Researcher: A glutamate on one of the target's helices meets side chains from two loops of our nanobody. The target is a bacterial HicB family antitoxin of a type II toxin-antitoxin system.

Target sequence: MGDQERYDISEVSLKPSLLTVIIFPDSGRYVAKCPELDLATEMDTPHEAVEAIVQMLKEYAEDYHSREEMFARSPNRAHHKPYIDVLLECKTDWDIQELLEIKYGHLHLQPVSTGVA

Starting nanobody: EVQLVESGGGLVQPGGSLRLSCTASGMILVIFRMGWYRQAPGNQRELAATIIINGSIRYADSVKGRFTISRDKNTVYLQMNSLKPEDTAVYYCHLIFRALDGPLESYWGQGTQVTVSS

Folding the sequences together gives this model.
């Protein structure tokens, strides 16, 4: 390796997230879920699941933009617009990934809650 | 609560320059997108320029090369050069941000008039 330059990492900053991606194993595959936009996909590895949800976010934002009147009439998706507006300004997959908080989790059993007479 | 303070509008001759500023204050965790929209009489409000937290910038085609958006913390600037009569409009500052405890919020400024006439 040449001796033309040397450098160190002097500072790394952490940015707040726009969206959450939850990754969890399920039946031998890995699910990636974005709860804010109600999106999910699954792949054979966690790495592939992250890559897939990033592409899904990109495609969803483009679709939302192209059919905005339809999504504006949807009570379940009209509120996604501020997220879409930010996503549409991203130029690279890294730009999108910087806006994600990736969390690893598990399926949970919830106690059954029953009322008393 | 969040407040926006806009400044820099006014009357200018064609070919002139103006610099708009918009400062956001209050209980803001993070601002993901700041920008300027404009509305001429009888028209819909349209994008002029935006900048997102990652530094990516978008301009409307009609202002590319003449307008420059920049951001310093919670203040966004719009440097408008080579102004034309077609740029006459009310310019609105717009934010997309997260407060300390909730979902994204969208906030619009009061607007500032820019008039370009000979």
């Amino acid at each position: 390796m040449g001796d033309q330059e040397r450098y160190d990492i002097s500072e790394v900053s952490l940015k707040p997230s726009l969206l959450t991606v939850i990754i969890f194993p399920d039946s031998g595959r890995y699910v990636a879920k974005c709860p804010e936009l109600d999106l999910a996909t699954e792949m054979d590895t966690p790495h592939e699941a992250v890559e897939a949800i990033v592409q899904m976010l990109k495609e969803y934002a483009e679709d939302y933009h192209s059919r905005e009147e339809m999504f504006a009439r949807s009570p379940n998706r009209a509120h996604h617009k501020p997220y879409i507006d930010v996503l549409l300004e991203c130029k690279t997959d890294w730009d999108i990934q910087e806006l994600l908080e990736i969390k690893y989790g598990h399926l949970h059993l919830q106690p059954v809650s029953t009322g008393v007479a | 609560e969040v407040q926006l303070v806009e400044s820099g509008g006014g009357l200018v001759q064609p070919g002139g320059s103006l610099r708009l500023s918009c400062t956001a204050s209050g209980m803001i965790l993070v601002i993901f997108r700041m920008g300027w929209y404009r509305q001429a009489p009888g028209n819909q409000r349209e994008l002029a320029a935006t900048i997102i937290i990652n530094g990516s910038i978008r301009y409307a085609d009609s202002v590319k090369g003449r307008f420059t958006i920049s951001r310093d913390k919670n203040t966004v600037y719009l440097q408008m050069n080579s102004l034309k009569p077609e740029d006459t409009a009310v310019y609105y500052c717009h934010l997309i941000f997260r407060a300390l405890d909730g979902p994204l919020e969208s906030y619009w400024g009061q607007g500032t008039q820019v008039t370009v006439s000979s």

How does the binder sit?

Modeller: Every structure here, and every gain, loss or tie, is a computed estimate rather than a measurement. Numbering each chain sequentially, that glutamate is Glu89, met by the binder's Arg33, Thr50, Ile52 and Arg58. CDR1 and CDR3 cover the target's Pro16 to Leu18 loop and helical Pro82, Tyr83, Asp85 and Val86.

Researcher: What about V30D? Val30 in CDR1 rests against the target's Pro16.

Modeller: It ranks worse, with no reliable pose. A carboxylate is probably a poor partner for proline's nonpolar ring.

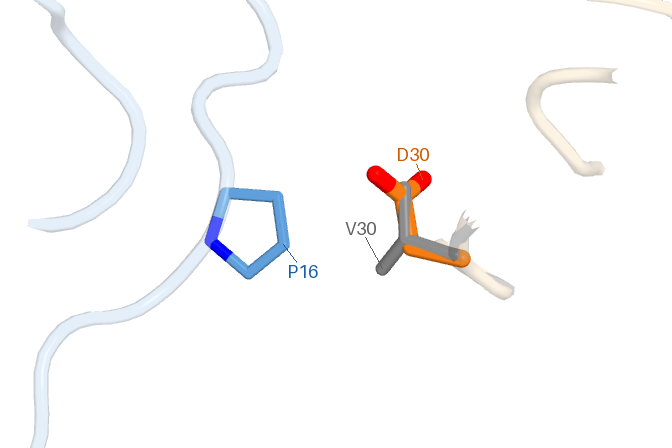
V30D laid onto the earlier pose near Pro16, with the old side chain gray, the new one orange and target residues blue. Here and below, any dashes link polar atoms that lie close in one sampled model; the discussion ignores those that don't recur across predictions.

Researcher: And S56V? Ser56 in CDR2 only grazes the target's Glu89 and Lys91.

Modeller: The change is predicted to boost binding, so this becomes the parent sequence. Valine packs against target Lys91 and Asp95, probably using their carbon stems. The binder's Asn54 gains a hydrogen bond to target Glu98, while Arg33 loses contact with target Asp85.

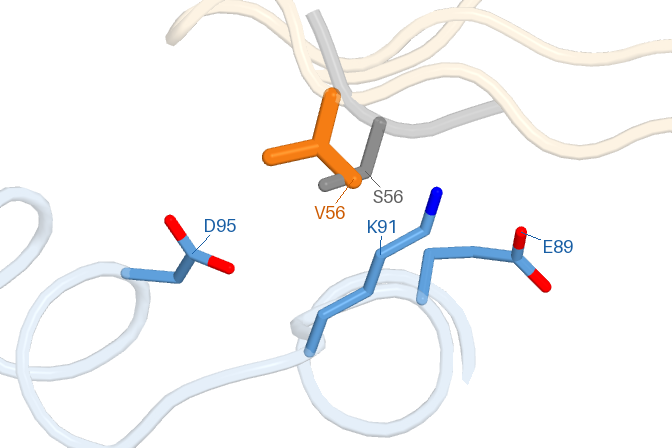
S56V with target Glu89, Lys91 and Asp95.

Researcher: Thr50 in CDR2 hydrogen-bonds to the target's Glu89. What does T50L do?

Modeller: It is inferior by the score, and its placement is uncertain. Leucine adds bulk and lacks the hydroxyl that the carboxylate presumably needs.

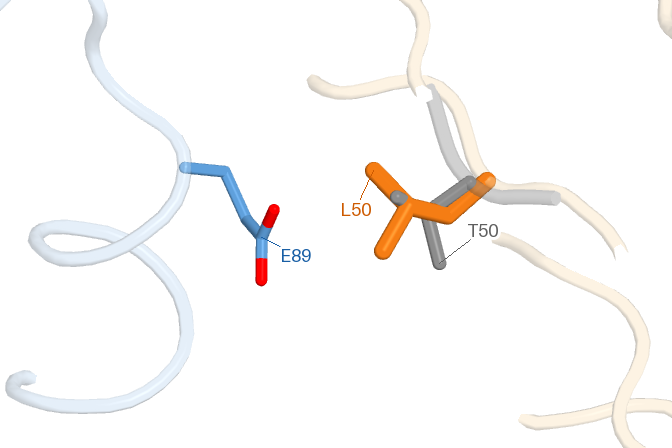
T50L with target Glu89.

Researcher: Ile52 in CDR2 lies against that glutamate. How does I52K fare?

Modeller: It ranks far worse, without a dependable pose. Despite the opposite charges, flexible lysine may be unable to replace isoleucine's compact packing.

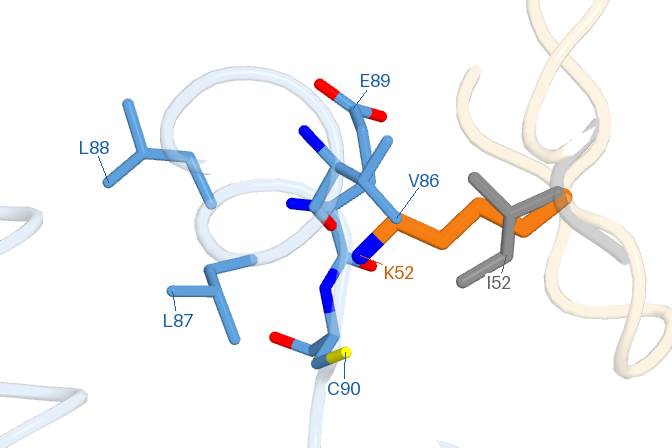
I52K laid onto the earlier pose beside target Val86, Glu89 and Cys90.

Researcher: Take R33Y with N54D. Arg33 in CDR1 contacts target Val86 and salt-bridges to Glu89; Asn54 in CDR2 hydrogen-bonds to target Glu98 and the Asp95 backbone.

Modeller: The pair is predicted to diminish binding sharply, and no convincing pose emerges. Aspartate could repel its acidic neighbours and tyrosine could crowd the helix, but this trial cannot separate them.

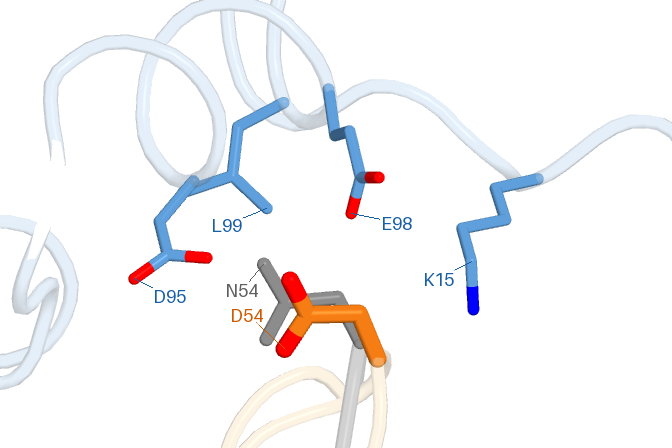
N54D with target Lys15, Asp95, Glu98 and Leu99.

Researcher: What about R58L? Arg58 in CDR2 salt-bridges to target Glu89, hydrogen-bonds to the Glu89 and Cys90 backbone, and packs against Glu89 and Lys91.

Modeller: It is far inferior by the score, with no trustworthy pose. Leucine's inability to donate side-chain hydrogen bonds is a likely cause.

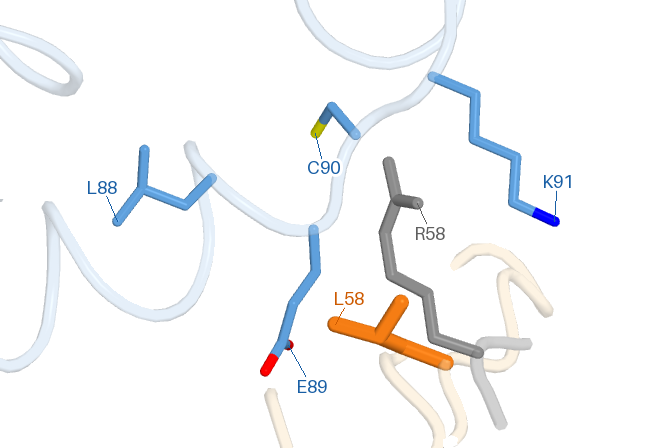
R58L with target Glu89, Cys90 and Lys91.

Researcher: Suppose we make N54H alone, at the asparagine bonded to target Asp95 and Glu98.

Modeller: That ranks much worse and leaves the pose unresolved. Histidine can hydrogen-bond, but its larger ring may not fit the geometry the amide satisfies.

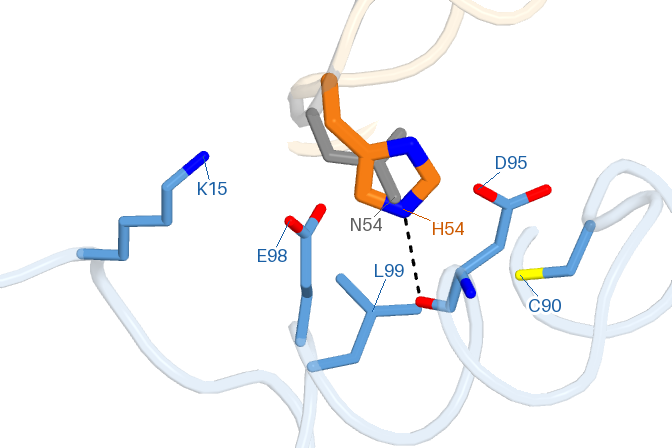
N54H with target Asp95, Glu98 and Leu99.

Researcher: Arg98 in the binder's CDR3 hydrogen-bonds to the backbone of target Ser17 and Leu18. What happens with R98S?

Modeller: Binding is predicted to diminish greatly, and the complex has no reliable arrangement. Serine is probably too short to reach that loop.

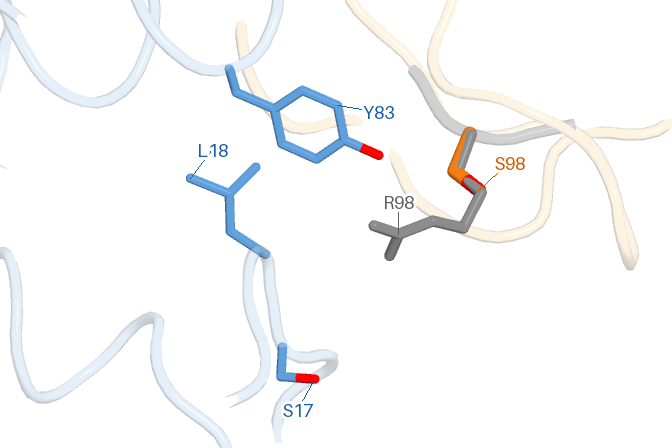
R98S laid onto the earlier pose near target Ser17, Leu18 and Tyr83.

Researcher: And R58N, replacing the arginine that engages target Glu89, Cys90 and Lys91?

Modeller: It is superior by the score and becomes the parent sequence. Asparagine hydrogen-bonds to Glu89 and packs against it. Set beside leucine, this suggests the position needs a hydrogen-bond donor but can spare the charge. The contacts don't explain why it surpasses arginine.

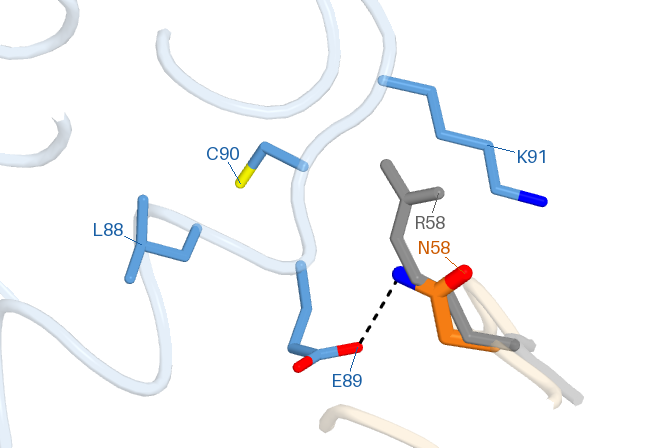
R58N with target Glu89, Cys90 and Lys91.

Researcher: Consider R98V with P103Y in CDR3. Arg98 holds the backbone of target Ser17 and Leu18, while Pro103 brushes target Tyr83.

Modeller: Together they rank far worse. Neither new residue keeps steady contact, and the binder's Leu104 loses a backbone hydrogen bond to Tyr83. Losing arginine plausibly contributes, given R98S, though tyrosine's share is unknown.

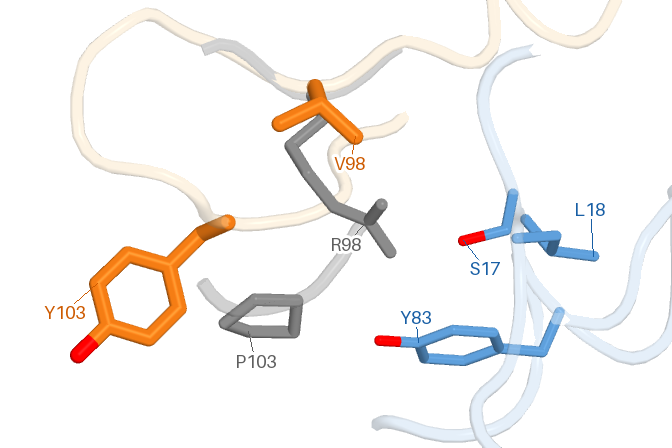
R98V and P103Y with target Ser17, Leu18 and Tyr83.

Researcher: Asn58 now hydrogen-bonds to target Glu89. What about N58D?

Modeller: It is predicted to diminish binding severely, with no credible pose. Aspartate has nearly the same shape, but replaces the donor with a negative charge that likely repels Glu89.

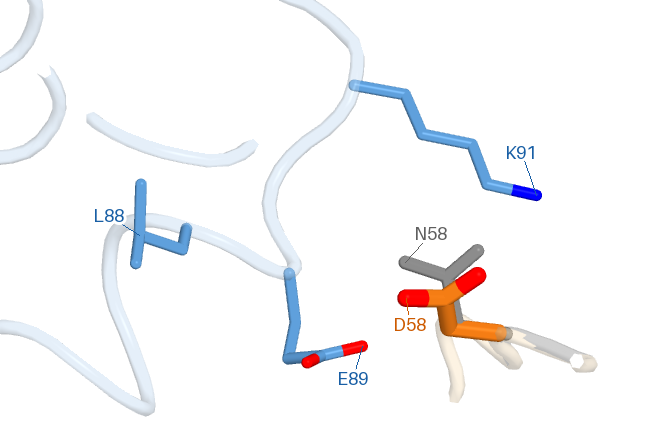
N58D laid onto the earlier pose near target Leu88, Glu89 and Lys91.

Researcher: How about N54S? In this parent, Asn54 touches target Lys15 and bonds to the Asp95 backbone.

Modeller: The variant is much inferior by the score. Serine only skims Lys15, Asp95 and Glu98, and the pose shifts, costing contacts at the binder's Val56, Asn58 and Arg98. Taken with histidine, this suggests asparagine's particular reach helps position the nanobody.

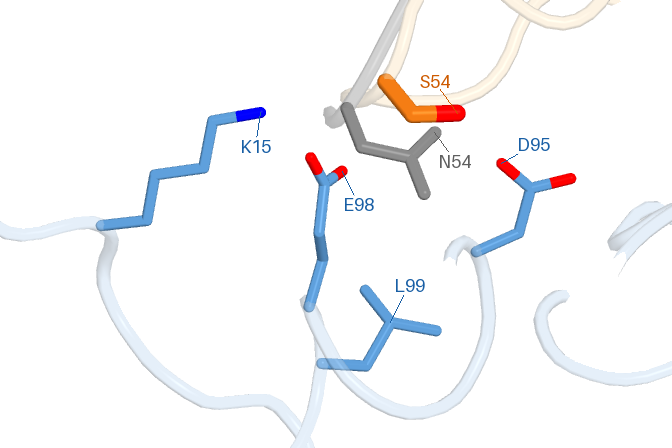
N54S with target Lys15, Asp95 and Glu98.

Researcher: Take L29E with I53V. Leu29 in CDR1 has no lasting target contact, and Ile53 in CDR2 packs against target Pro16.

Modeller: The pair ranks better and is carried forward. Glu29 also makes no lasting contact, and Val53 still meets Pro16. The binder's Phe32 gains packing against target Val86, while Leu104 loses its backbone bond to target Tyr83. The contacts offer no clear explanation, and neither change can be credited alone.

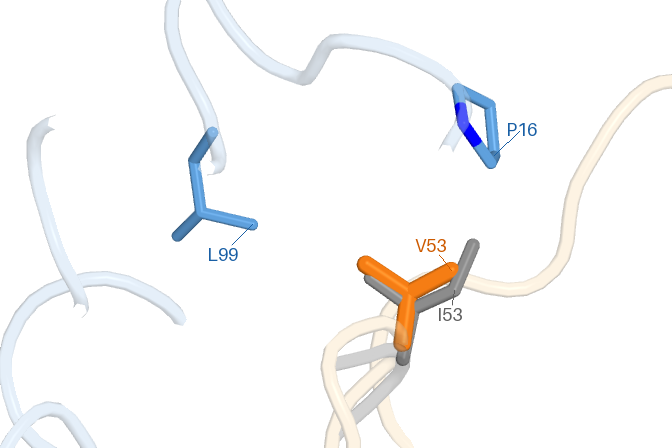
I53V with target Pro16 and Leu99.

Researcher: What does R33L do? Arg33 packs against target Val86 and Glu89 and salt-bridges to the latter.

Modeller: It is predicted to boost binding, giving a new parent sequence. Leucine keeps the Val86 contact; packing against Glu89 appears at the binder's Thr50 and disappears at Asn58. A moderately sized nonpolar side chain may suit Val86 well enough to outweigh the salt bridge.

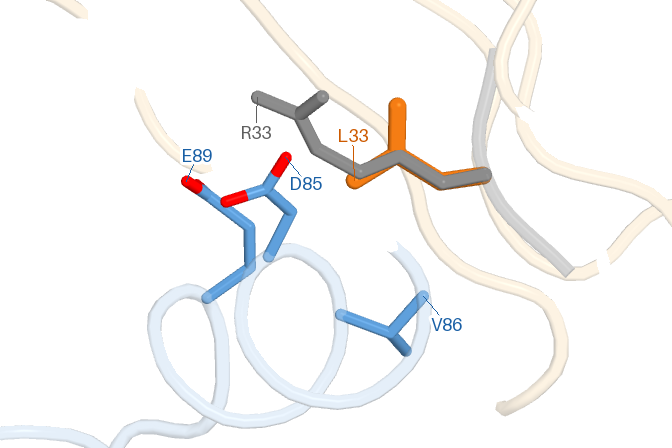
R33L with target Asp85, Val86 and Glu89.

Researcher: And I96V with E105D in CDR3? Ile96 lies against target Pro82, Asp85 and Val86; Glu105 has no consistent contact.

Modeller: They rank about the same, so the parent stays. Valine retains Pro82 and Val86 but loses Asp85, Asp105 grazes Pro82, and the binder's Asn54 loses packing against target Leu99. Keeping the nonpolar contacts around position 96 may be enough.

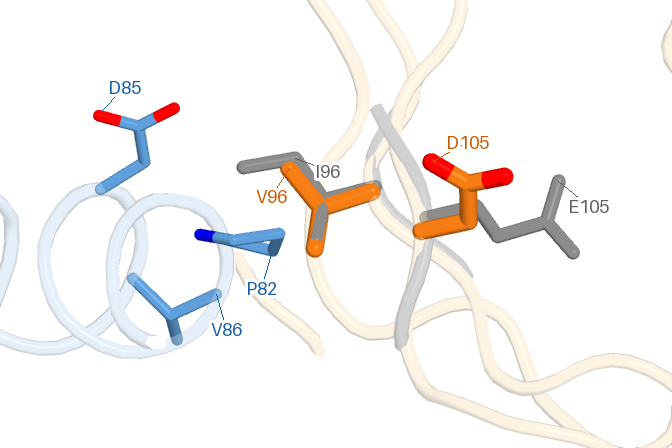
I96V and E105D with target Pro82, Asp85 and Val86.

Researcher: Leu33 sits against target Val86. What about L33P?

Modeller: It ranks far worse, with no settled pose. Proline is also nonpolar, but it has less reach and no backbone NH, and may distort the strand leaving CDR1.

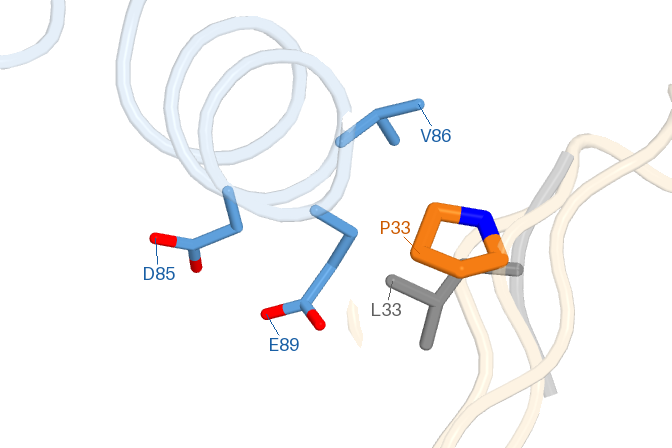
L33P laid onto the earlier pose near target Asp85, Val86 and Glu89.

Researcher: And E105D alone, where Glu105 makes no steady target contact?

Modeller: The score is essentially level, and the parent is kept. Aspartate brushes target Pro82, and the binder's Thr50 loses packing against target Glu89. Position 105 seems peripheral, and the result suggests that I96V was also roughly neutral.

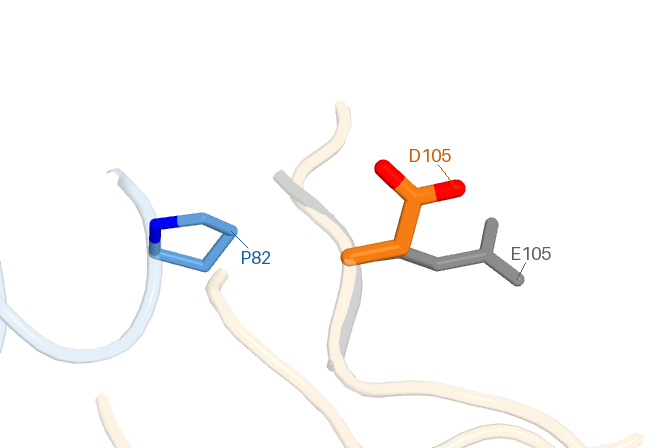
E105D with target Pro82.

Researcher: Which design is best overall?

Modeller: The one carrying L29E, R33L, I53V, S56V and R58N. It ranks far better than the start, and its interface is predicted with confidence.

Final nanobody: EVQLVESGGGLVQPGGSLRLSCTASGMIEVIFLMGWYRQAPGNQRELAATIIVNGVINYADSVKGRFTISRDKNTVYLQMNSLKPEDTAVYYCHLIFRALDGPLESYWGQGTQVTVSS

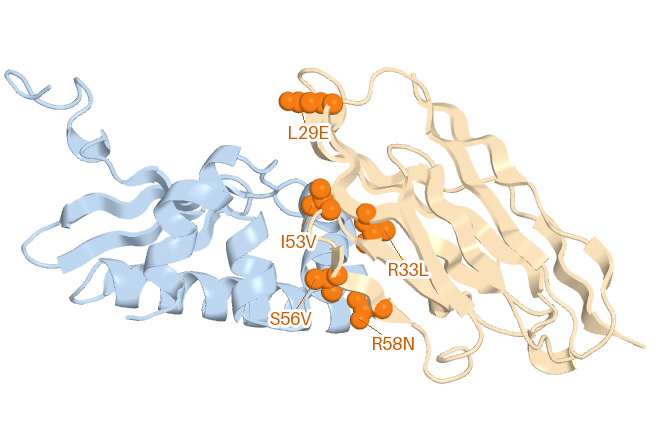
The final complex, with the target pale blue, the binder pale orange and side chains that differ from the start as orange spheres.

Researcher: What does this target want from a binder?

Modeller: The predictions favor neutral hydrogen-bond donors around the target's Glu89, supplied by Thr50 and Asn58, with Ile52 packed alongside. They favor Asn54 against target Asp95 and Glu98, and the binder's long Arg98 reaching the backbone of target Ser17 and Leu18.

Elsewhere they favor nonpolar packing: Val30 on target Pro16, Phe32 and Leu33 on target Val86, Val56 on target Lys91 and Asp95, isoleucine or valine at 96 on target Pro82 and Val86, and Leu104 on target Leu18, Pro82 and Tyr83.

They disfavor aspartate at binder positions 30 and 58, leucine at 50 and 58, lysine at 52, proline at 33, resizing Asn54 and shortening Arg98. In these models, opposite charge is no guarantee at Glu89: fit and hydrogen bonding appear to matter more than salt bridges.